The site on this target, a RelE/ParE family toxin from a type II toxin-antitoxin system of Paludibaculum, is mostly helical, crowded with arginines and short of large hydrophobic side chains. A binder has to accommodate those long, charged groups and make up for the water it strips from a polar surface. Here the binder is an antibody Fv.

Target: MDFHFADRALERLYTHNEGASKYPAEVVRLFLRRVRHIESAQDIRDLRTPRSLHFEKLSGKLAGLCSLRLNDQCRLIFSEEETKAGKGIAIREISKHYGD

Starting design: VH: DVQLQESGPSLVKPSQTLSLTCSVTGDSITSDGWSWIRKFPGNRLEYMGYVRTDGDEYYNPSLKSRISITRDTSKNQYYLDLNSVTTEDTATYYCANGDFDYWGQGTLVTVSA VL: DIVLTQSPATLSVTPGNSVSLSCRASQSVDEFLHWYQQKSHESPRLLIKYTSERESGIPSRFRGRGRGTRFRLSINSVETEDFGMYFCQQEVPSPYTFGGGTKLEIK

Structure prediction before any mutation:
């Protein structure tokens, strides 16, 4: 599935491991795995199916955004975008979020 | 500990609906996603579908509109309905959580005239 | 759908020896491949997730490796409790699919 980073810091973390010391090592590892999940997906349904991802459509102030779980403390925030090539993913931030 | 138990008929006639129940103990069914998987004679496993924590559903396209997975949170149970069965639906049916780390014991369902 | 091809179909081994089981995917599944054990009259048991991550309680003699389309499960020094069926399973893309299995049996 096509994707890009809406945050250049996250892009550099993915492409160059730059700024990794800003995060716990577990969070970096799980971030990289979730980006690979997105890359491997055919469409959004492939992100909704695995239970471990805890895919959510966000509401209220965050309406139009989605999230995937990294760990008990952190989630990956993204949105779907329309492009000339079709639907894609914009990866936006790593956010602390309690999912209990 | 989380435990899953399948229940339902062991014999179903062709063209009927196969209906199974999964009873979950040790956790609320709203805290996880729940799946049905079946194992055919000859050891072939098939993922059938899943109901999410928010109640949304996903079904294997191979089963199309024949399958329905529903839940009853008051009974802590979820259900499989498979319509218009044939002898090719003979299998051992398992319920499992979303990540497949908890499985029921399995129930053999035979479809025979 | 992703086809997972497991080989060999049956593997006979004397306890104490080591084995390697193969799983090949029809297209890349990256690291998103999992391994299950199913003993006779039992439910499948998750052994390894994401190619190489052992589940809690799984002995260190079980090791997984691979990426993309080629994966292996190694069992170092097979014990009598290890005999049974082994399945690989992929989780991306949908739908989930399983391999046809490898039967590990006593020689």
């Amino acid at each position: 599935m096509d994707f890009h980073f809406a945050d250049r810091a996250l892009e550099r973390l993915y492409t160059h491991n730059e700024g990794a010391s800003k995060y716990p090592a577990e969070v970096v590892r799980l971030f990289l795995r979730r980006v690979r999940h997105i890359e491997s997906a055919q469409d959004i349904r492939d992100l909704r199916t695995p239970r471990s991802l805890h895919f959510e459509k966000l509401s209220g102030k965050l309406a139009g955004l989605c999230s995937l779980r990294l760990n008990d403390q952190c989630r990956l925030i993204f949105s779907e975008e329309e492009t000339k090539a079709g639907k894609g993913i914009a990866i936006r931030e790593i956010s602390k979020h309690y999912g209990d | 500990d989380v435990q899953l138990q399948e229940s339902g008929p062991s014999l179903v006639k062709p063209s009927q609906t196969l209906s199974l129940t999964c009873s979950v103990t040790g956790d609320s069914i709203t805290s996880d996603g729940w799946s049905w998987i079946r194992k055919f004679p000859g050891n072939r496993l098939e993922y059938m579908g899943y109901v999410r924590t928010d109640g949304d559903e996903y079904y294997n396209p191979s089963l199309k509109s024949r399958i329905s997975i529903t839940r009853d949170t008051s009974k802590n149970q979820y259900y499989l309905d498979l319509n218009s069965v044939t002898t090719e639906d003979t299998a051992t049916y398992y319920c499992a959580n979303g990540d497949f780390d908890y499985w029921g014991q399995g129930t053999l369902v035979t479809v025979s005239a | 759908d992703i086809v997972l091809t497991q080989s060999p179909a049956t593997l006979s081994v004397t306890p104490g020896n080591s084995v390697s089981l193969s799983c090949r995917a029809s297209q890349s599944v990256d690291e998103f491949l999992h391994w299950y054990q199913q003993k006779s009259h039992e439910s499948p048991r998750l052994l390894i997730k994401y190619t190489s991550e052992r589940e809690s309680g799984i002995p260190s003699r079980f090791r997984g490796r691979g990426r993309g389309t080629r994966f292996r499960l190694s069992i170092n020094s097979v014990e009598t409790e290890d005999f049974g069926m082994y399945f690989c399973q992929q989780e991306v893309p949908s739908p989930y699919t399983f391999g046809g299995g490898t039967k590990l049996e006593i020689k």

Every structure and every verdict on binding below comes from computation, not measurement. Numbering runs sequentially along each chain and follows no antibody scheme. Binder residues are marked heavy or light, and unmarked residues are the target's. Each variant is built on, and compared with, the best design so far, the incumbent.

## Light Tyr50Asp

Light Tyr50, in CDR-L2, lies against Arg33 and hydrogen-bonds to Ser52. With aspartate there, the variant ranks lower. The short side chain only grazes Arg33 and loses the Ser52 bond, so an added charge probably cannot replace the ring's reach and packing.

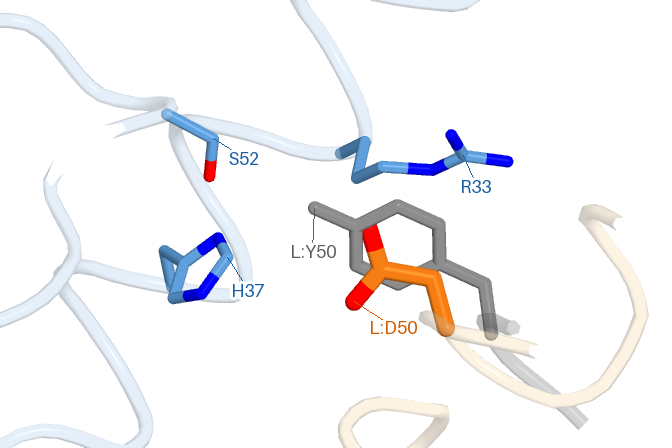
Light Tyr50Asp near Arg33, His37 and Ser52, with the old side chain gray, the new one orange and target residues blue. Here and below, any dashes link polar atoms that lie close in one sampled model; the text follows the consensus of the predictions, so the two can differ.

## Heavy Asp32Trp/Asp56Glu

Both aspartates form salt bridges, heavy Asp32 with Arg51 and heavy Asp56 with Arg48. Predicted affinity falls. Glutamate keeps the Arg48 bridge, while tryptophan rests on Arg51 without pairing its charge. That loss is the likelier cause, though the swaps are not separated.

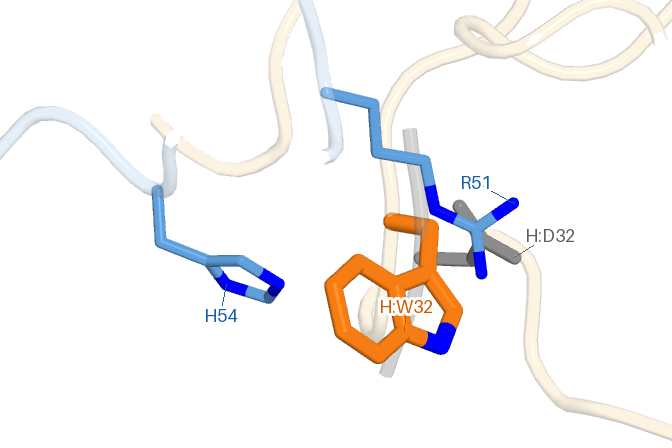
Heavy Asp32Trp beside Arg51 and His54.

## Heavy Gly33Trp/Tyr50Glu

Heavy Gly33 hardly reaches Arg51, whereas heavy Tyr50 covers Thr49 and Arg51. The variant scores about level with the incumbent and is not kept. Tryptophan spreads over Thr49, Pro50 and Arg51 while glutamate only brushes Thr49, so one ring may be compensating for the loss of the other.

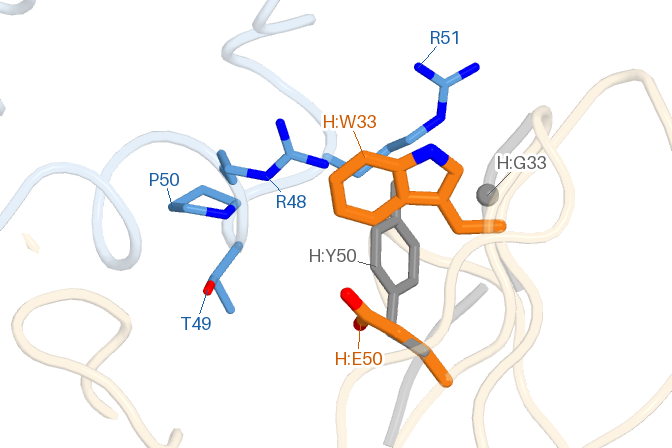
Heavy Gly33Trp/Tyr50Glu along Arg48, Thr49, Pro50 and Arg51.

## Heavy Tyr58Gly/Asp99Pro

Heavy Tyr58 touches Thr49, and heavy Asp99, in CDR-H3, meets Arg51 and Ser52 and hydrogen-bonds to the Ser52 backbone. The ranking hardly moves, and the incumbent stays. Glycine loses contact and proline settles on Pro50. Arg51 gains a salt bridge with heavy Asp27 and a backbone bond with heavy Gly98, which may offset the losses.

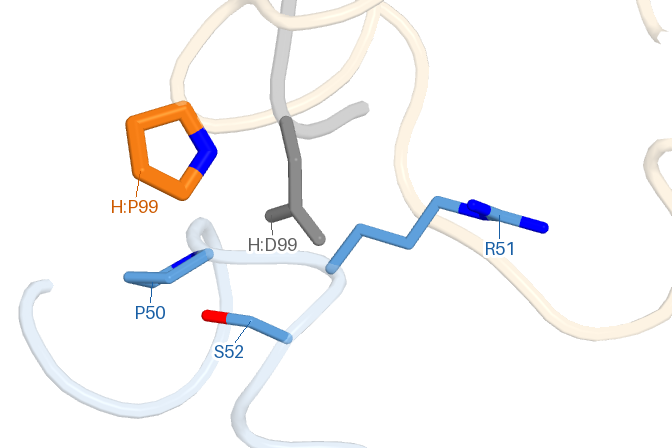
Heavy Asp99Pro beside Pro50, Arg51 and Ser52.

## Light Tyr50Trp/Glu53Asp

Light Tyr50 contacts Arg33 and Ser52, and light Glu53 pairs with Arg29 and Arg33. Predicted affinity is essentially unchanged, and neither swap is retained. Tryptophan packs against Arg33 and Ser52, and aspartate preserves the salt bridges. A ring and an acid seem to suffice here, with some freedom in size.

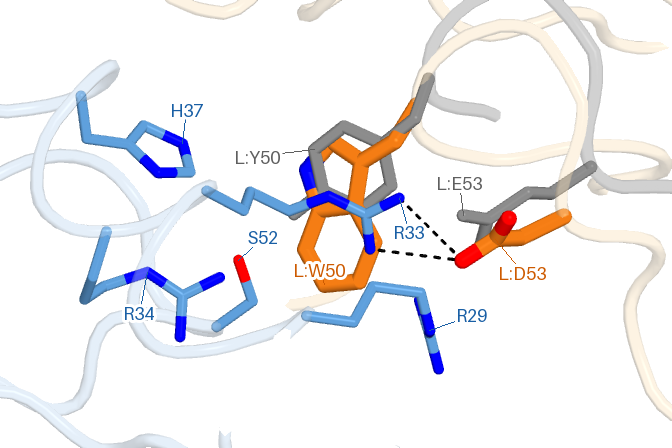
Light Tyr50Trp/Glu53Asp with Arg29, Arg33 and Ser52.

## Heavy Tyr50Val/Asp99Glu

These swaps shrink heavy Tyr50, which lies on Thr49 and Arg51, and lengthen heavy Asp99, at Arg51 and Ser52. The variant ranks alongside the incumbent without replacing it. In a shifted pose, valine still touches Thr49 and glutamate hydrogen-bonds to Ser52. Heavy-chain gains at Arg45, Thr49 and Arg51 may balance light-chain losses at Asp46 and Thr49.

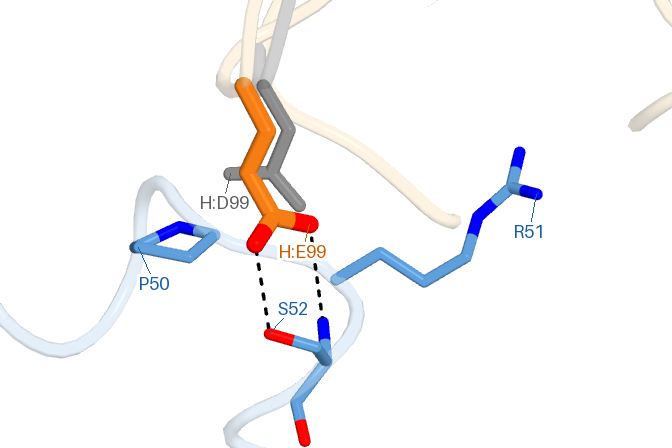
Heavy Asp99Glu near Pro50, Arg51 and Ser52, with the old binder laid onto the new pose.

## Heavy Thr53Asn/light Val92Ile

Heavy Thr53 has no lasting target contact, and light Val92, in CDR-L3, touches Ser40. The pair scores above the starting design and becomes the incumbent. Isoleucine extends across His37, Ser40, Ala41 and Asp46, while asparagine finds no steady partner. Fuller coverage of this patch is a plausible reason, but neither swap is tested alone.

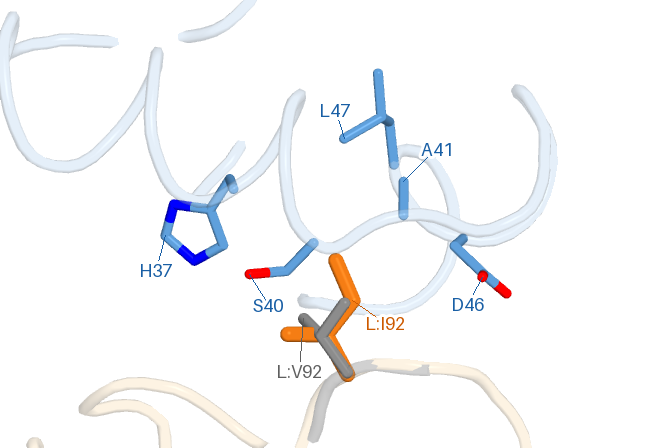
Light Val92Ile among His37, Ser40, Ala41 and Asp46.

## Heavy Arg52Asp/light Ile92Pro

Heavy Arg52, in CDR-H2, hydrogen-bonds to the Phe55 backbone, and light Ile92 covers His37, Ser40, Ala41 and Asp46. Predicted affinity rises, and both swaps are carried forward.

Aspartate lies against Arg48 and Thr49 and forms a salt bridge with Arg48, while proline retains His37, Ser40 and Ala41. Hydrogen bonds to the target's backbone also appear: heavy Asp32 to Arg51, heavy Gly33 to Thr49 and heavy Tyr50 to Asp46. Reversing a positive charge near Arg48 may let the heavy chain seat more closely, and proline may stiffen its loop. Their shares of the gain are unknown.

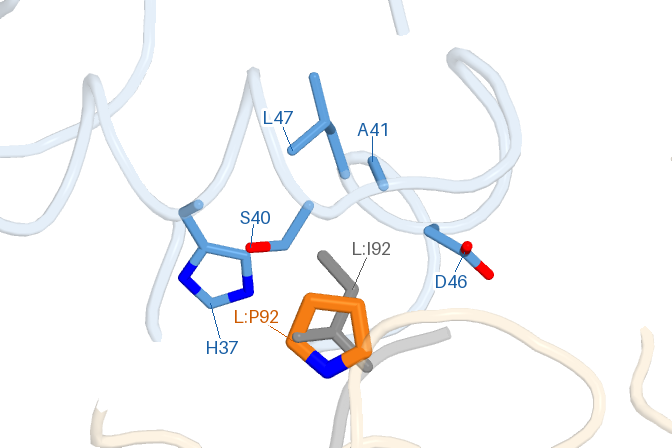
Light Ile92Pro among His37, Ser40, Ala41 and Asp46.

## Heavy Asp32Gln/light Pro92Ile

Heavy Asp32 rests on Arg51 and bonds to its backbone, and light Pro92 meets His37, Ser40 and Ala41. This variant ranks far lower. Glutamine bonds to the Arg51 side chain instead, isoleucine misses Ala41, and the backbone bonds from heavy Gly33 and heavy Tyr50 disappear. Disruption of that network probably matters, and either swap could contribute.

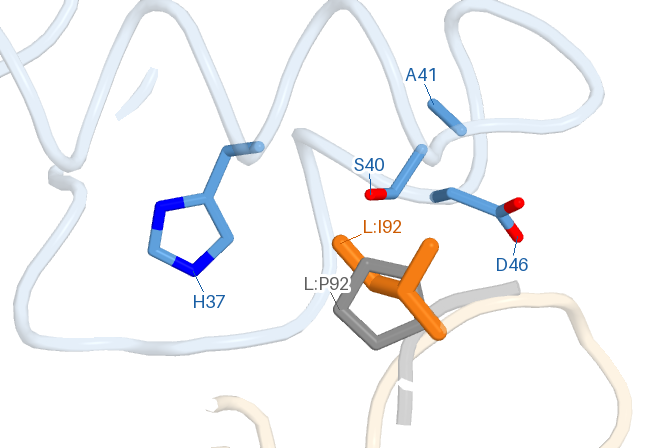
Light Pro92Ile with His37, Ser40, Ala41 and Asp46.

## Heavy Ser31Asn/Asp99Pro

Heavy Ser31 skims Arg51, while heavy Asp99 now touches Pro50 and bonds to the backbone and side chain of Ser52. Predicted affinity falls sharply. Asparagine makes no steady contact, proline only leans on Arg51, and heavy Asp32 and heavy Gly33 lose their backbone bonds. The same proline is tolerated in the earlier pairing, so its cost may depend on the surrounding residues.

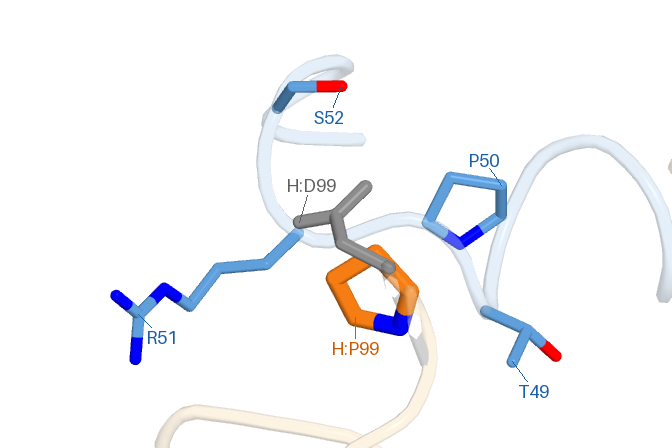
Heavy Asp99Pro near Thr49, Pro50, Arg51 and Ser52.

## Light Pro92Val/Pro93Ser

Light Pro92 sits on His37, Ser40 and Ala41, and light Pro93 has only glancing contacts around Gln42. The variant scores far below the incumbent. Serine hydrogen-bonds to Gln42, but valine reaches only Ser40, the pose shifts, and heavy Asp32 and heavy Gly33 release the target's backbone. The prolines may hold a loop shape that positions both chains.

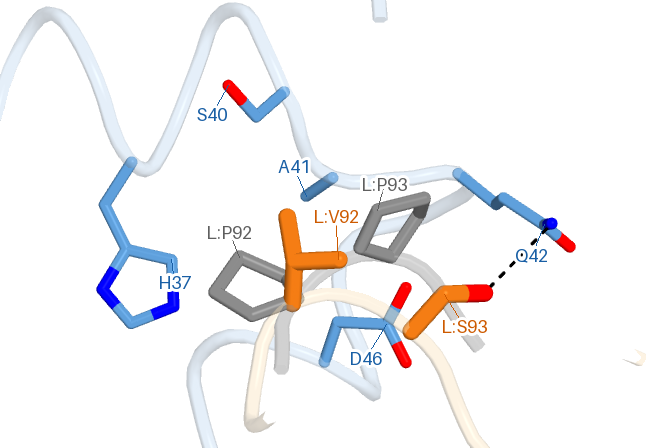
Light Pro92Val/Pro93Ser beside His37, Ser40, Ala41 and Gln42.

## Heavy Gly98Arg

Heavy Gly98 lies at the edge of contact with Thr49 and Pro50. Arginine in its place ranks lower. It packs against both and bonds to Thr49, yet the backbone bonds of heavy Asp32 and heavy Gly33 vanish. Its bulk, or its positive charge, probably unsettles the neighbouring fit.

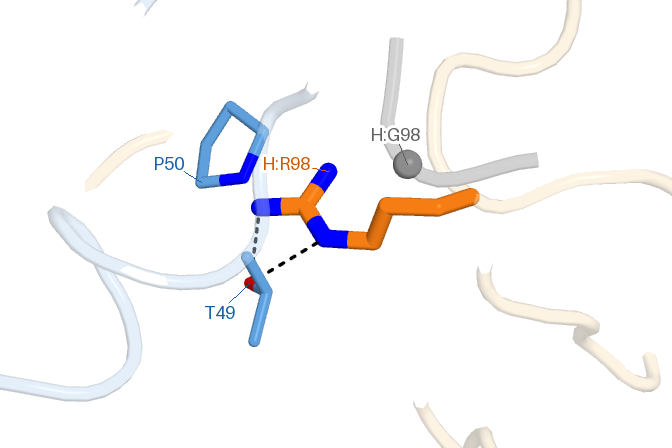
Heavy Gly98Arg next to Thr49 and Pro50.

## Light Glu31His/Pro93Lys

Light Glu31, in CDR-L1, forms salt bridges with Arg33 and Arg36, and light Pro93 brushes the Gln42 region. Predicted affinity drops steeply. The complex cannot be modelled reliably, so the new contacts are unknown. Removing an acid and adding a lysine would be expected to suit this positive surface poorly.

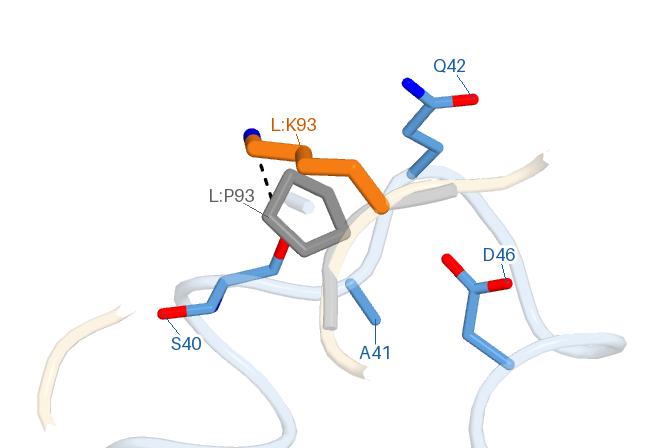
Light Pro93Lys with Ser40, Ala41, Gln42 and Asp46.

## Heavy Asp32Thr/light Pro93Asp

Heavy Asp32 holds the Arg51 backbone, and light Pro93 lightly touches Ser40, Ala41, Gln42 and Asp46. The result ranks far below the incumbent. The pose moves, threonine bonds to Ser52 and the Pro50 backbone, and heavy Asp27 loses its salt bridge with Arg51. The new aspartate lands near Asp46, where repulsion may add to the cost.

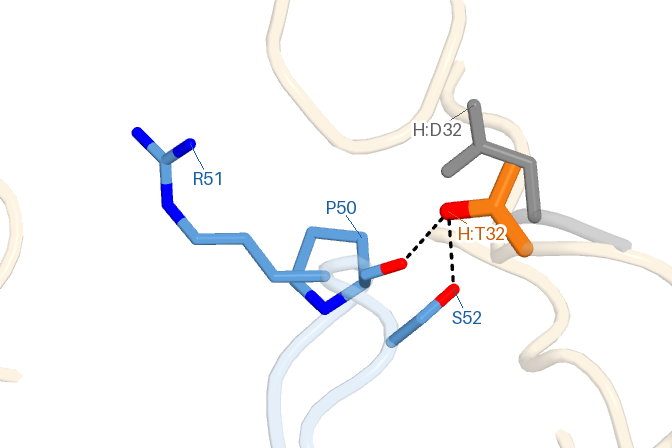
Heavy Asp32Thr near Pro50, Arg51 and Ser52, with the old binder laid onto the new pose.

## Heavy Asp99Gly/light Glu53Ile

Heavy Asp99 hydrogen-bonds to Ser52, and light Glu53 bridges to Arg29 and Arg33. Replacing both brings a large fall in predicted affinity. No dependable pose emerges. The loss of polar anchors on both chains is a reasonable explanation, although no contacts are available to confirm it.

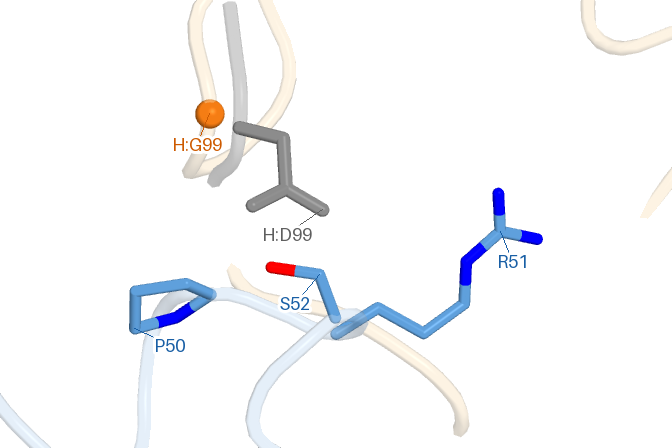
Heavy Asp99Gly near Pro50, Arg51 and Ser52, with the variant laid onto the earlier design's pose.

## Heavy Ser31Gln

Heavy Ser31 makes marginal contact with Arg51. The variant scores about the same, so serine stays. Glutamine is just as peripheral, which suggests that this side chain contributes little.

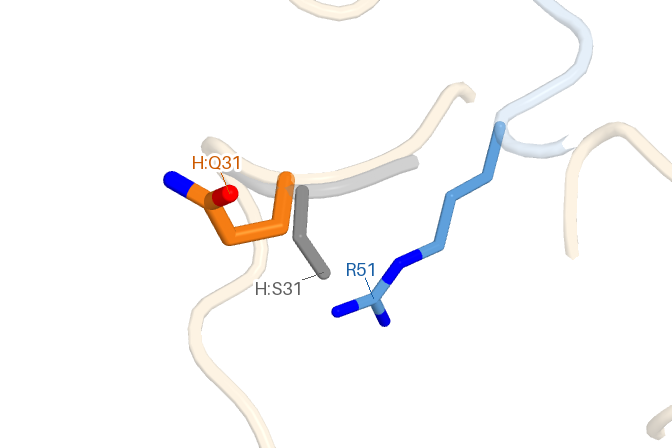
Heavy Ser31Gln beside Arg51.

## Light Glu91Ile

Light Glu91 bonds to His37 in the starting design but has no steady target partner in the incumbent. The swap ranks higher and is adopted. Isoleucine has no steady target contact either, so contacts do not explain the gain. Removing an unpaired charge or improving packing within the antibody are possibilities.

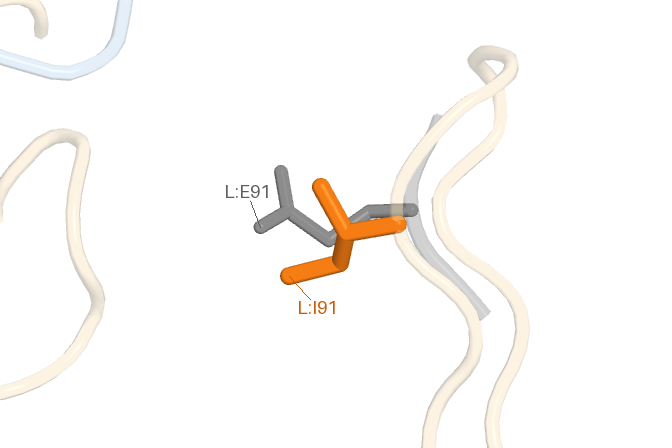
Light Glu91Ile, with no target residue close enough to be drawn.

## Heavy Asp32Thr/light Pro93Glu

Heavy Asp32 still lies on Arg51 and bonds to its backbone, and light Pro93 remains loosely beside Gln42 and Asp46. The variant scores far below the new incumbent. Threonine bonds to the Thr49 and Arg51 backbones, while glutamate merely grazes Ser40. Light Pro92 loses Ala41, the light Ser94 backbone loses Asp46, and heavy Asn53 loses a bond to the Arg48 backbone. A disturbed CDR-L3, the missing acid near Arg51, or both may be responsible.

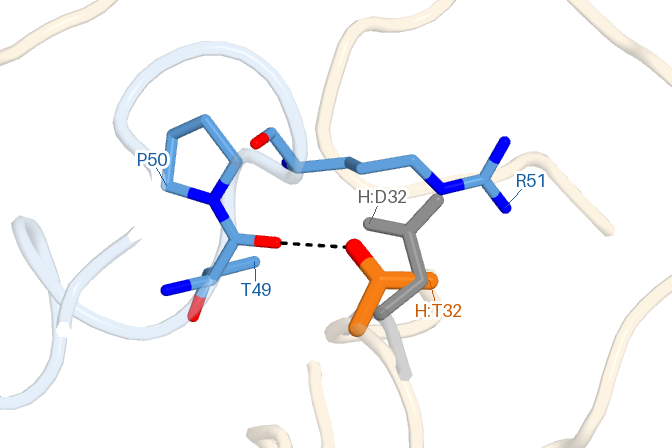
Heavy Asp32Thr with Thr49, Pro50 and Arg51.

## The resulting design

The best design carries heavy Arg52Asp/Thr53Asn and light Glu91Ile/Val92Pro. It ranks far higher than the start, and its interface is predicted with confidence.

Sequence: VH: DVQLQESGPSLVKPSQTLSLTCSVTGDSITSDGWSWIRKFPGNRLEYMGYVDNDGDEYYNPSLKSRISITRDTSKNQYYLDLNSVTTEDTATYYCANGDFDYWGQGTLVTVSA VL: DIVLTQSPATLSVTPGNSVSLSCRASQSVDEFLHWYQQKSHESPRLLIKYTSERESGIPSRFRGRGRGTRFRLSINSVETEDFGMYFCQQIPPSPYTFGGGTKLEIK

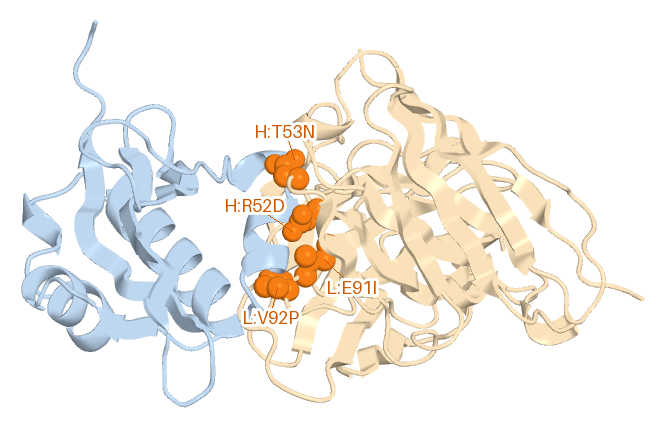
The whole final complex, with the target pale blue, the binder pale orange and side chains that differ from the start as orange spheres.

## What the predictions favor

The predictions favor acids placed directly against the arginines. Light Asp30, light Glu31 and light Glu53 serve Arg29, Arg33 and Arg36, the heavy aspartates at 52, 54 and 56 surround Arg48, and heavy Asp27 pairs with Arg51. Rings supply packing: light Phe32 along the helix, tyrosine or tryptophan at light 50 on Arg33, and heavy Tyr50 and heavy Tyr58 on Arg45.

They also favor hydrogen bonds to the target's backbone from Arg48 to Ser52, made by heavy Asn53, heavy Gly33, heavy Asp32 and heavy Asp99. Several lower-ranking variants gain a side-chain contact while losing part of this network. In CDR-L3, the preferred arrangement is isoleucine at light 91 followed by prolines at 92 and 93, with light Ser94 and light Tyr96 bonding to Asp46.

The changes to avoid are aspartate at light 50, arginine at heavy 98, replacement of heavy Asp32, polar or charged residues at light 93, and removal of the acids that anchor the final pose. Only the first two are isolated by single swaps, and the other warnings rest on paired ones.